The target is a TIGR02450 family Trp-rich protein from Bradymonadales.

Target sequence: MPLAPHNPSKLLGSHWSRVNPEDRGKHWEVVRYDRRTGDVVLRGVLTGEEVRMPWRDLRDRETWLPGWG

Starting nanobody sequence: QVQLQESGGGLVQAGGSLRLSCVASGRNSIIEATVWFRQAPGKERKFVAAIVDGITDYAESVKGRFTISRDNAKNTVHLQMNSLKPEDTAVYYCHSYIRSTNRFYWGKGTQVTVSS

The predicted pose of the binder on its target:
């Protein structure tokens, strides 16, 4: 999914795969985007764990792949 | 257009069982992962169980009583709920990932009511 430089709200509901995941930590969903801070919240599909990061961190292909990957 | 639909809810006595199903409709809409959530009146939507890649996980409050499973032949995910308690009363939602669209979808919900 391509990212517009100024409208990352399109990330909501998308799946991301962690590169080199720990056991249960491969599959993630973007569940929130905070327009005020530029943060997204990802939720682990299996673990339910939530992590918050700047939306641009999803561009790091050493950590994240878009989609089922 | 992808739509998810839950079924199998209803009214049941404490100690009873229900089997919920989540089915995707739409062209090429294969469910790859599912998370069940529930929402009691006035409460936030809470995680219940998840299945992805054949791996499952459960909220502590339902472990040993609920079982999530996938029927690949029918493109259906089930939540078997045994030993139901009044505190299990809630609307249950499936939240499923469809690879062809690369999106998670919400079902419309199905009511489960457990009477004492």
């Amino acid at each position: 999914m391509p990212l517009a430089p100024h409208n990352p709200s399109k990330l909501l509901g998308s799946h991301w795969s962690r590169v080199n995941p720990e056991d249960r930590g491969k599959h993630w969903e973007v569940v929130r985007y905070d327009r005020r801070t530029g943060d997204v919240v990802l939720r682990g599909v299996l673990t339910g764990e939530e992590v918050r990061m700047p939306w641009r961190d999803l561009r790091d292909r050493e950590t994240w792949l878009p989609g089922w990957g | 257009q992808v739509q998810l639909q839950e079924s199998g809810g209803g009214l049941v006595q404490a100690g009873g069982s229900l089997r919920l199903s989540c089915v995707a409709s739409g062209r090429n809409s294969i469910i790859e992962a599912t998370v069940w959530f529930r929402q009691a009146p006035g409460k936030e939507r809470k995680f219940v169980a998840a299945i992805v890649d054949g791996i499952t996980d459960y909220a502590e409050s339902v472990k040993g009583r609920f079982t999530i499973s996938r029927d690949n032949a029918k493109n259906t995910v089930h939540l078997q709920m045994n030993s139901l308690k009044p505190e299990d009363t809630a609307v249950y939602y499936c939240h499923s990932y469809i690879r062809s669209t690369n999106r998670f979808y919400w079902g419309k919900g199905t009511q489960v009511t457990v009477s004492s």

All structures here, and the effect of every replacement, are computed predictions rather than measurements.

## Variant 1: Val52Leu and Tyr97Val

The binder's Val52, in CDR2, rests against target His27, Val45, Leu46 and Trp68, while its Tyr97, in CDR3, meets target His15 and Trp68. With Val52Leu and Tyr97Val together, predicted affinity falls sharply, and no reliable binding arrangement emerges. Leucine may crowd a snug site, but the two effects cannot be separated.

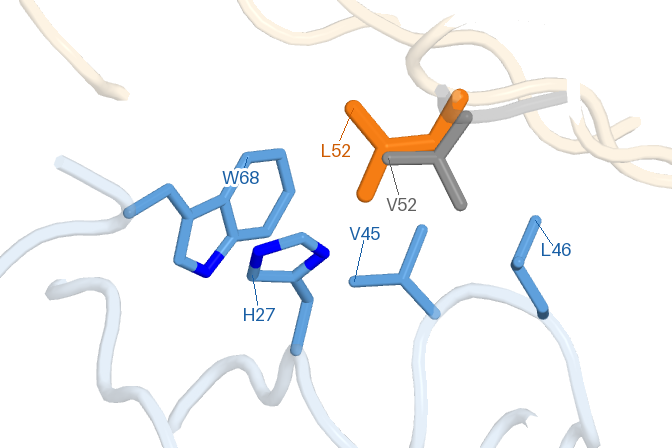
Val52Leu beside target His27, Val45, Leu46 and Trp68, with the old side chain gray, the new one orange and the target blue. Only one of the repeated predictions is pictured each time, with dashes for its possible hydrogen bonds; the text goes by what most predictions agree on, which may be fewer bonds.

## Variant 2: Arg99Met

Arg99Met replaces a CDR3 arginine lying against target Trp68. It is predicted to diminish binding greatly, leaving the nanobody's placement uncertain. Methionine is long but uncharged, so an attraction between a cation and the aromatic ring may be lost.

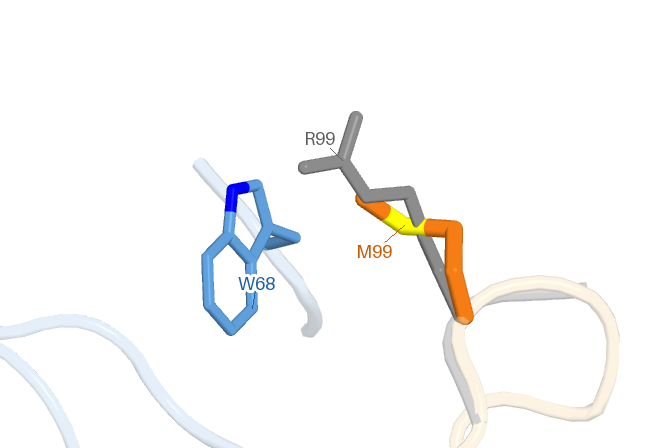
Arg99Met overlaid on the earlier pose, near target Trp68.

## Variant 3: Tyr97Arg

Tyr97Arg puts a flexible, charged side chain where the CDR3 ring touches target His15 and Trp68. Predicted affinity decreases steeply. The new contacts are uncertain, though partly burying a charge between these rings could be costly.

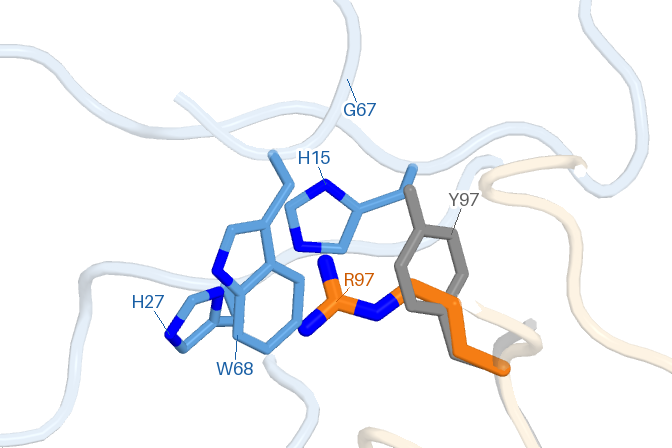
Tyr97Arg on the earlier pose, with target His15, His27, Gly67 and Trp68.

## Variant 4: Tyr97Trp

Tyr97Trp offers target His15 and Trp68 a larger aromatic partner. This is expected to hurt badly and yields no dependable complex. Aromatic character alone seems insufficient, and the double ring may be too bulky.

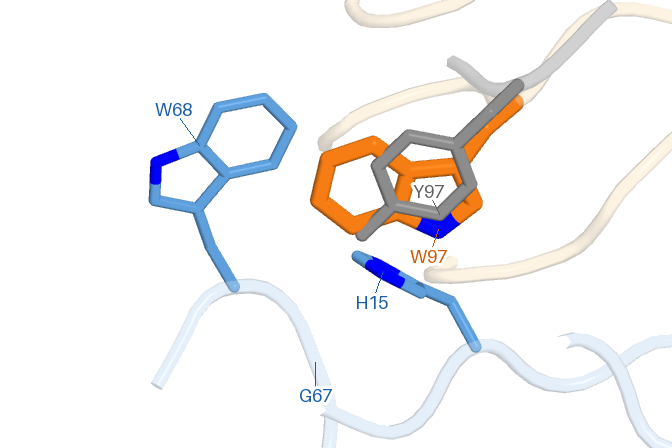
Tyr97Trp with target His15, Gly67 and Trp68.

## Variant 5: Tyr97Val and Arg103Tyr

Within CDR3, Tyr97Val shrinks the residue facing target His15 and Trp68, and Arg103Tyr replaces one that grazes target Leu12 and Gly13. Predicted affinity falls far below that of the starting design, still the current lead. No trustworthy structure shows which replacement is responsible.

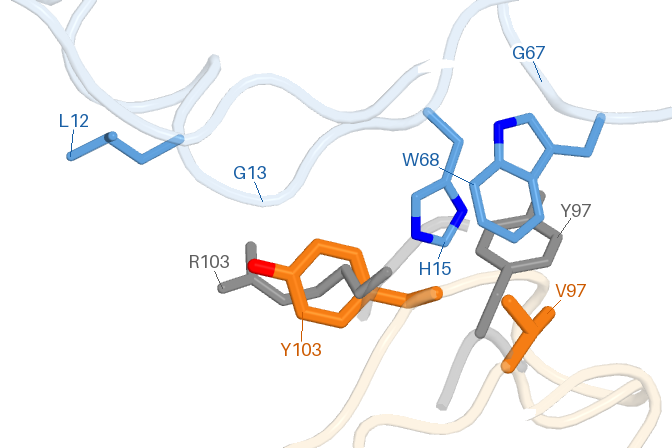
Arg103Tyr and Tyr97Val with target Leu12, Gly13, His15 and Trp68.

## Variant 6: Asn102Arg

Asn102Arg lengthens a CDR3 residue in light contact with target Gly13, Ser14, His15 and Gly67. A large decrease in predicted affinity follows, with no clear docking position. Arginine may not fit so near the target's strand.

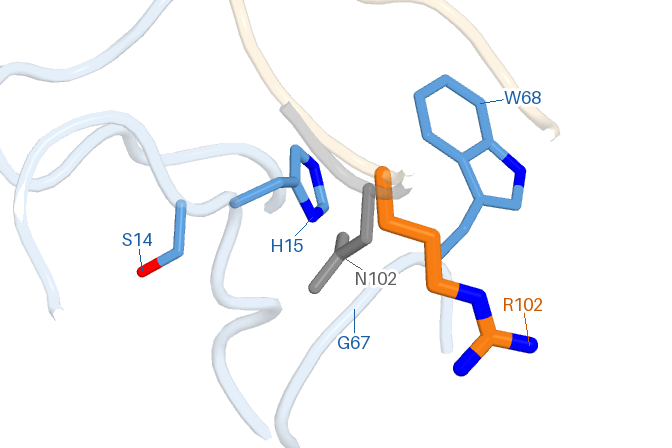
Asn102Arg on the earlier pose, with target Ser14, His15, Gly67 and Trp68.

## Variant 7: Glu32Trp and Tyr97Val

Glu32Trp in CDR1 and Tyr97Val in CDR3 alter two neighbors of target Trp68, the second also touching target His15. The pair is predicted to diminish binding severely, and its contacts cannot be assigned. Reshaping both may spoil the fit around that target tryptophan.

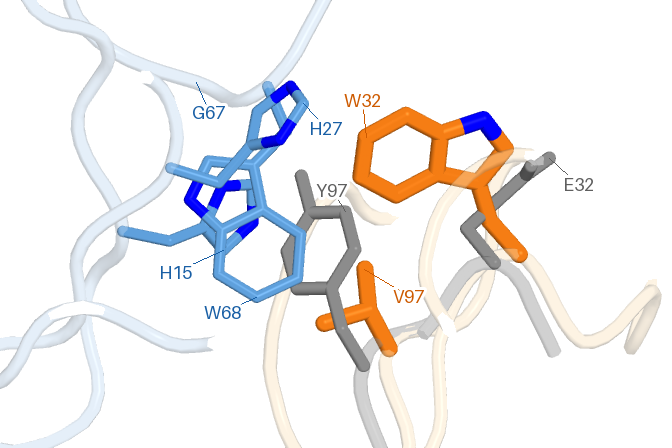
Tyr97Val and Glu32Trp with target His15, His27, Gly67 and Trp68.

## Variant 8: Arg103Glu and Phe104Tyr

Arg103Glu reverses a CDR3 charge near target Leu12 and Gly13. Phe104Tyr adds a hydroxyl to the next residue, which contacts target Ser14, His15, Glu29 and Val45 and pairs its backbone with target Gly13. Predicted affinity falls heavily, and the complex becomes uncertain. Either the new charge or a buried hydroxyl could be responsible.

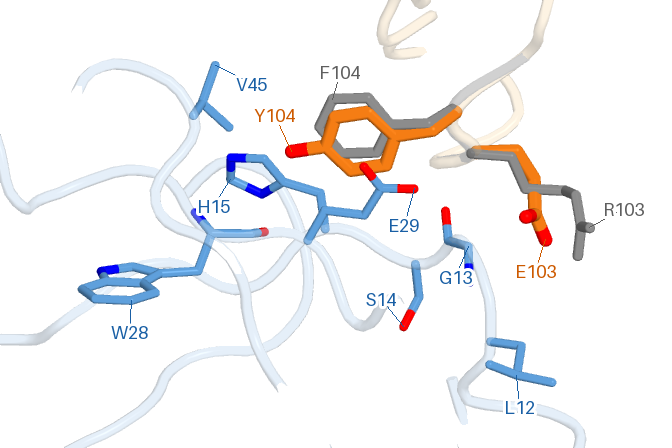
Phe104Tyr and Arg103Glu on the earlier pose, with target Leu12 to His15, Glu29 and Val45.

## Variant 9: Ile55Ala

Ile55Ala trims a CDR2 side chain that leans on target Leu46. It is expected to hurt greatly. No reliable structure results, but alanine is probably too short to maintain this hydrophobic contact.

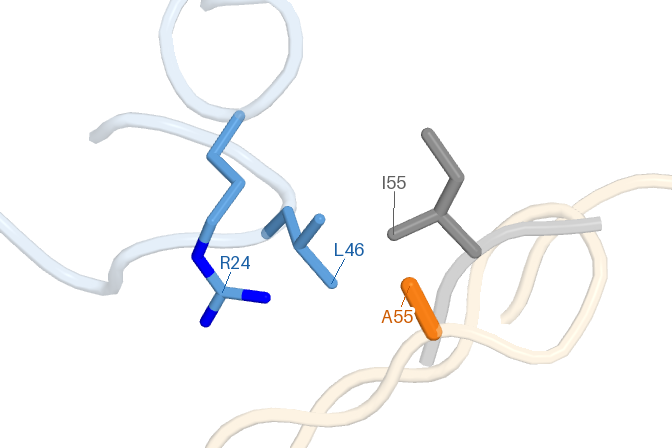
Ile55Ala with target Arg24 and Leu46.

## Variant 10: Ile51Arg and Asp57Gln

Ile51Arg and Asp57Gln change two CDR2 residues that brush target Leu46, the aspartate also skimming target Arg24 and Thr47. Predicted affinity rises, and this variant becomes the current lead.

Binder Arg51 has no consistent target partner, Gln57 only grazes target Arg24 and Leu46, and binder Ala50 loosens its contact with that leucine. These contacts do not explain the gain, and neither replacement can take sole credit.

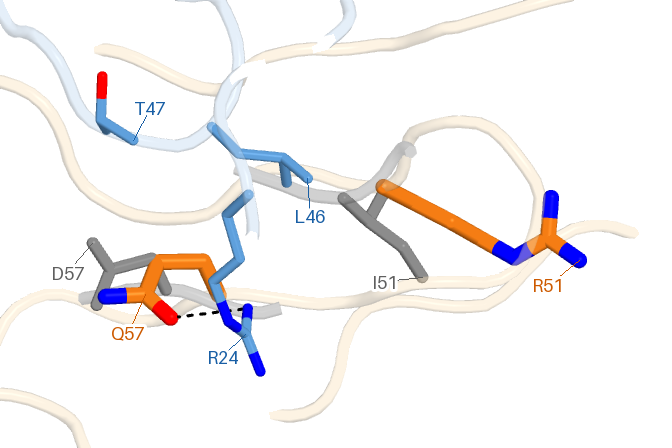
Asp57Gln and Ile51Arg with target Arg24, Leu46 and Thr47.

## Variant 11: Ala50Ile

Ala50Ile enlarges a CDR2 residue that just reaches target Val45 and Leu46. Predicted affinity decreases, so alanine stays. Isoleucine does press against both residues, and binder Gln57 gains contact with target Arg24 and a hydrogen bond to the target's Leu46 backbone. However, the binder's framework Phe37 loses its packing against target Arg43, suggesting that the added bulk shifts the fit.

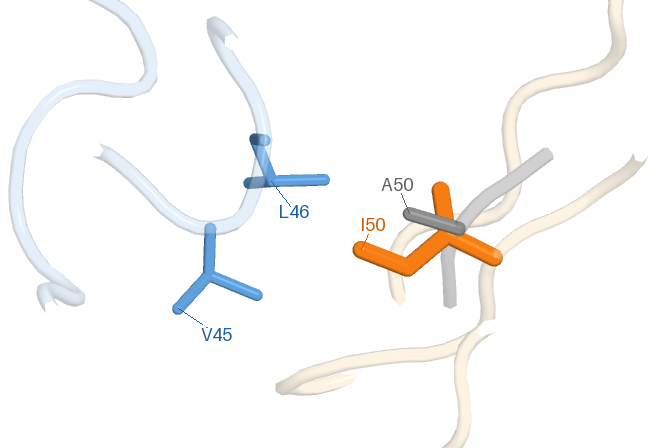
Ala50Ile with target Val45 and Leu46.

## Variant 12: Arg103Tyr

Arg103Tyr replaces a CDR3 arginine that, in the current lead, hydrogen-bonds to the target backbone at Lys10 and Leu12. It is predicted to boost binding and is carried forward.

Tyrosine keeps the bond to target Lys10 and lies along target Leu12, Gly13 and Ser14, while binder Asn102 gains a backbone-to-backbone hydrogen bond with target His15. A flat ring plausibly suits the backbone left exposed by glycine, helping CDR3 settle along the strand.

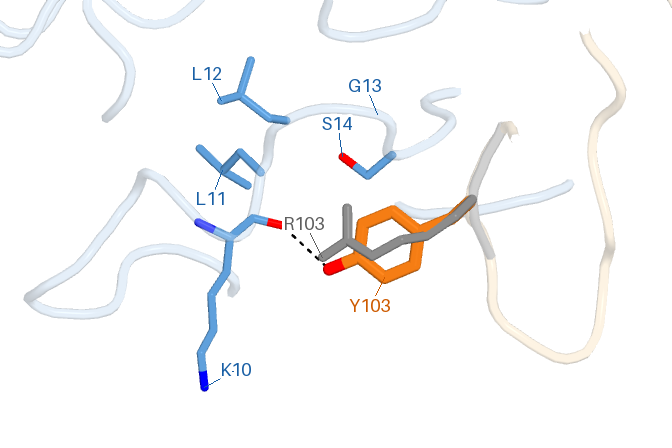
Arg103Tyr with target Lys10 to Ser14.

## Variant 13: Phe104Trp

Phe104Trp expands the CDR3 ring seated among target His15, Glu29 and Val45, beside the backbone bond to target Gly13. Predicted affinity falls far below the current lead's, with no credible placement. The site probably lacks room for a second ring.

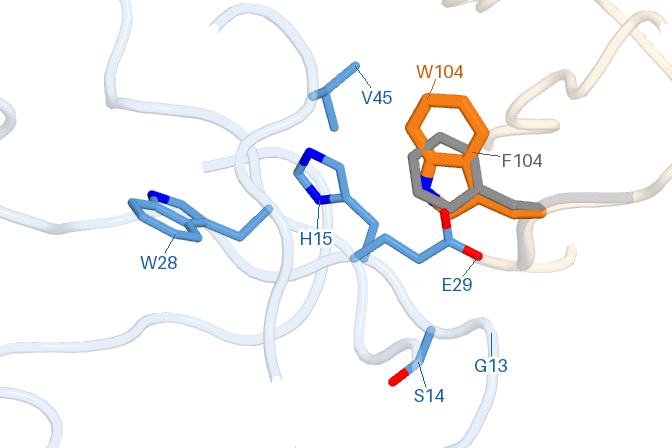
Phe104Trp on the earlier pose, with target Gly13, His15, Glu29 and Val45.

## Variant 14: Tyr97Val

Tyr97Val, now made alone on the current lead, removes the ring touching target His15 and Trp68. Predicted affinity increases, and the replacement is kept. Valine retains the contact with target His15, and binder Asn102 now rests on target Gly67, so a compact side chain may let CDR3 sit closer.

Context matters here. This sequence differs from the poorly faring variant 5 only by Ile51Arg and Asp57Gln, so the benefit of the two CDR3 replacements together appears to depend on that CDR2 pair.

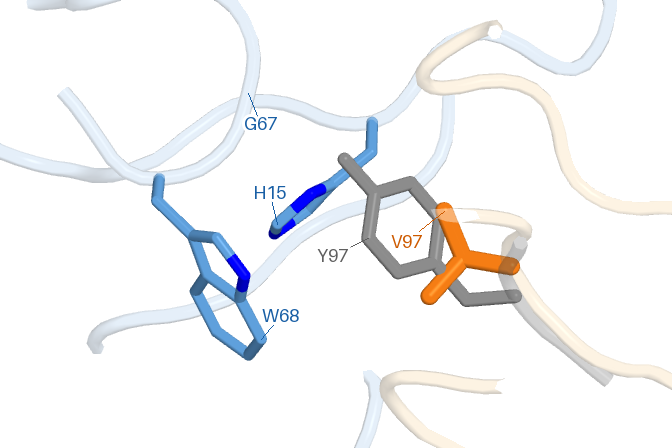
Tyr97Val with target His15, Gly67 and Trp68.

## Variant 15: Val52Arg

Val52Arg brings a charge to the CDR2 position surrounded by target His27, Val45, Leu46 and Trp68. It is expected to hurt severely, and the binding arrangement is unresolved. This largely nonpolar site seems to need a small hydrophobic residue, which also fits variant 1.

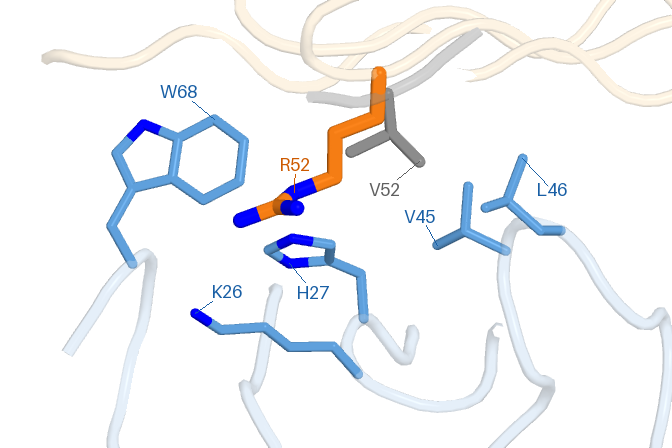
Val52Arg on the earlier pose, with target His27, Val45, Leu46 and Trp68.

## Variant 16: Asp53Val

Asp53Val removes a CDR2 carboxylate that touches and hydrogen-bonds to target His27. Predicted affinity falls, and aspartate is retained. Valine contacts target Trp68 instead, while binder Phe37 meets target Arg43 and binder Tyr103 reaches target Pro2. The extra packing apparently cannot repay the lost hydrogen bond.

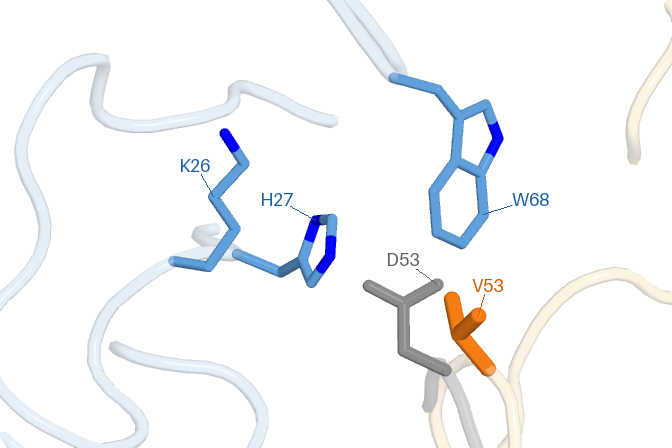
Asp53Val with target Lys26, His27 and Trp68.

## Variant 17: Ile55Phe

Ile55Phe places a ring at the CDR2 contact with target Leu46. It is predicted to diminish binding, so the current lead stands. Phenylalanine keeps that contact and adds target Asp23, while binder Asn102 gains hydrogen bonds to target His15 but leaves target Gly67. The contacts give no clear cause, though with alanine also faring poorly, an intermediate size may fit best.

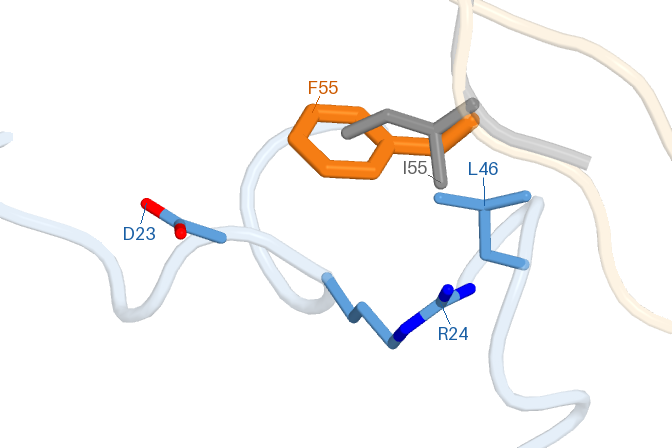
Ile55Phe with target Asp23, Arg24 and Leu46.

## Variant 18: Phe104Lys

Phe104Lys substitutes a positive charge for the CDR3 ring against target His15, Glu29 and Val45. Predicted affinity decreases greatly, leaving no dependable structure. Lysine could in principle pair with target Glu29, but the site seems to require phenylalanine's shape.

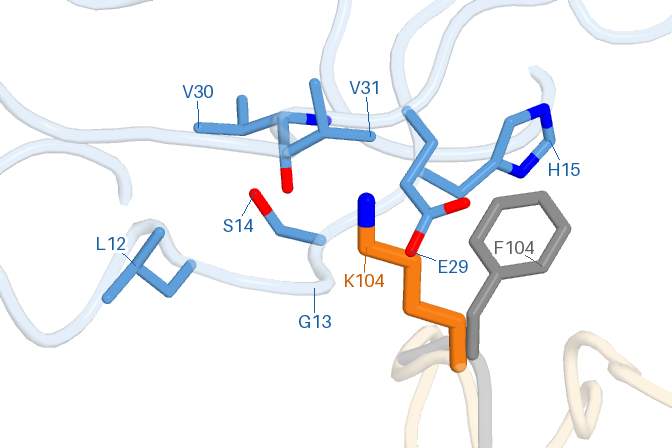
Phe104Lys on the earlier pose, with target Gly13, Ser14, His15 and Glu29.

## The final design and what the target favors

Variant 14 is the best overall, with predicted affinity far above the start. It carries Ile51Arg, Asp57Gln, Tyr97Val and Arg103Tyr.

Final sequence: QVQLQESGGGLVQAGGSLRLSCVASGRNSIIEATVWFRQAPGKERKFVAARVDGITQYAESVKGRFTISRDNAKNTVHLQMNSLKPEDTAVYYCHSVIRSTNYFYWGKGTQVTVSS

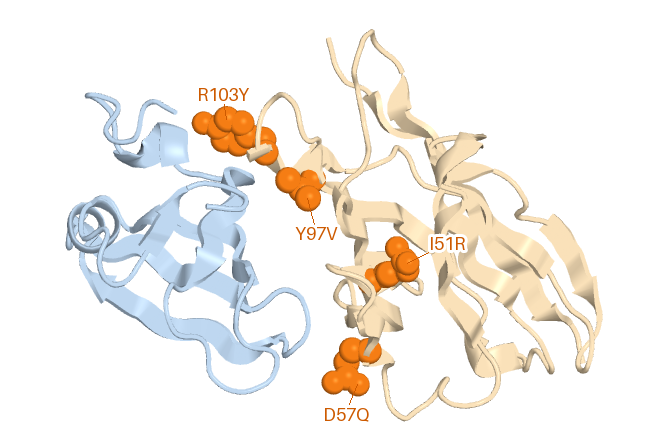
The final complex, with the target pale blue, the binder pale orange and the side chains changed from the start as orange spheres.

The predictions favor a CDR3 that follows the target's strand, with binder Asn102 and Phe104 pairing their backbones with target His15 and Gly13. They prefer binder Tyr103 along target Leu12 to Ser14 and a compact Val97 against target His15, both seen to help only with binder Arg51 and Gln57 present. Binder His95 hydrogen-bonds to target Glu29 and binder Glu32 touches target Trp68, though neither is varied alone.

In CDR2, the predictions favor modest, branched hydrophobic residues at 52 and 55 against the patch around target Leu46, alanine at 50, and aspartate at 53 to bond with target His27. They disfavor arginine at binder positions 52, 97 and 102, tryptophan at 97, tryptophan or lysine at 104 and, in the starting design, methionine at 99. Bulk added merely to gain contacts is best avoided, since at 50 and 55 it brings new contacts but lower predicted affinity.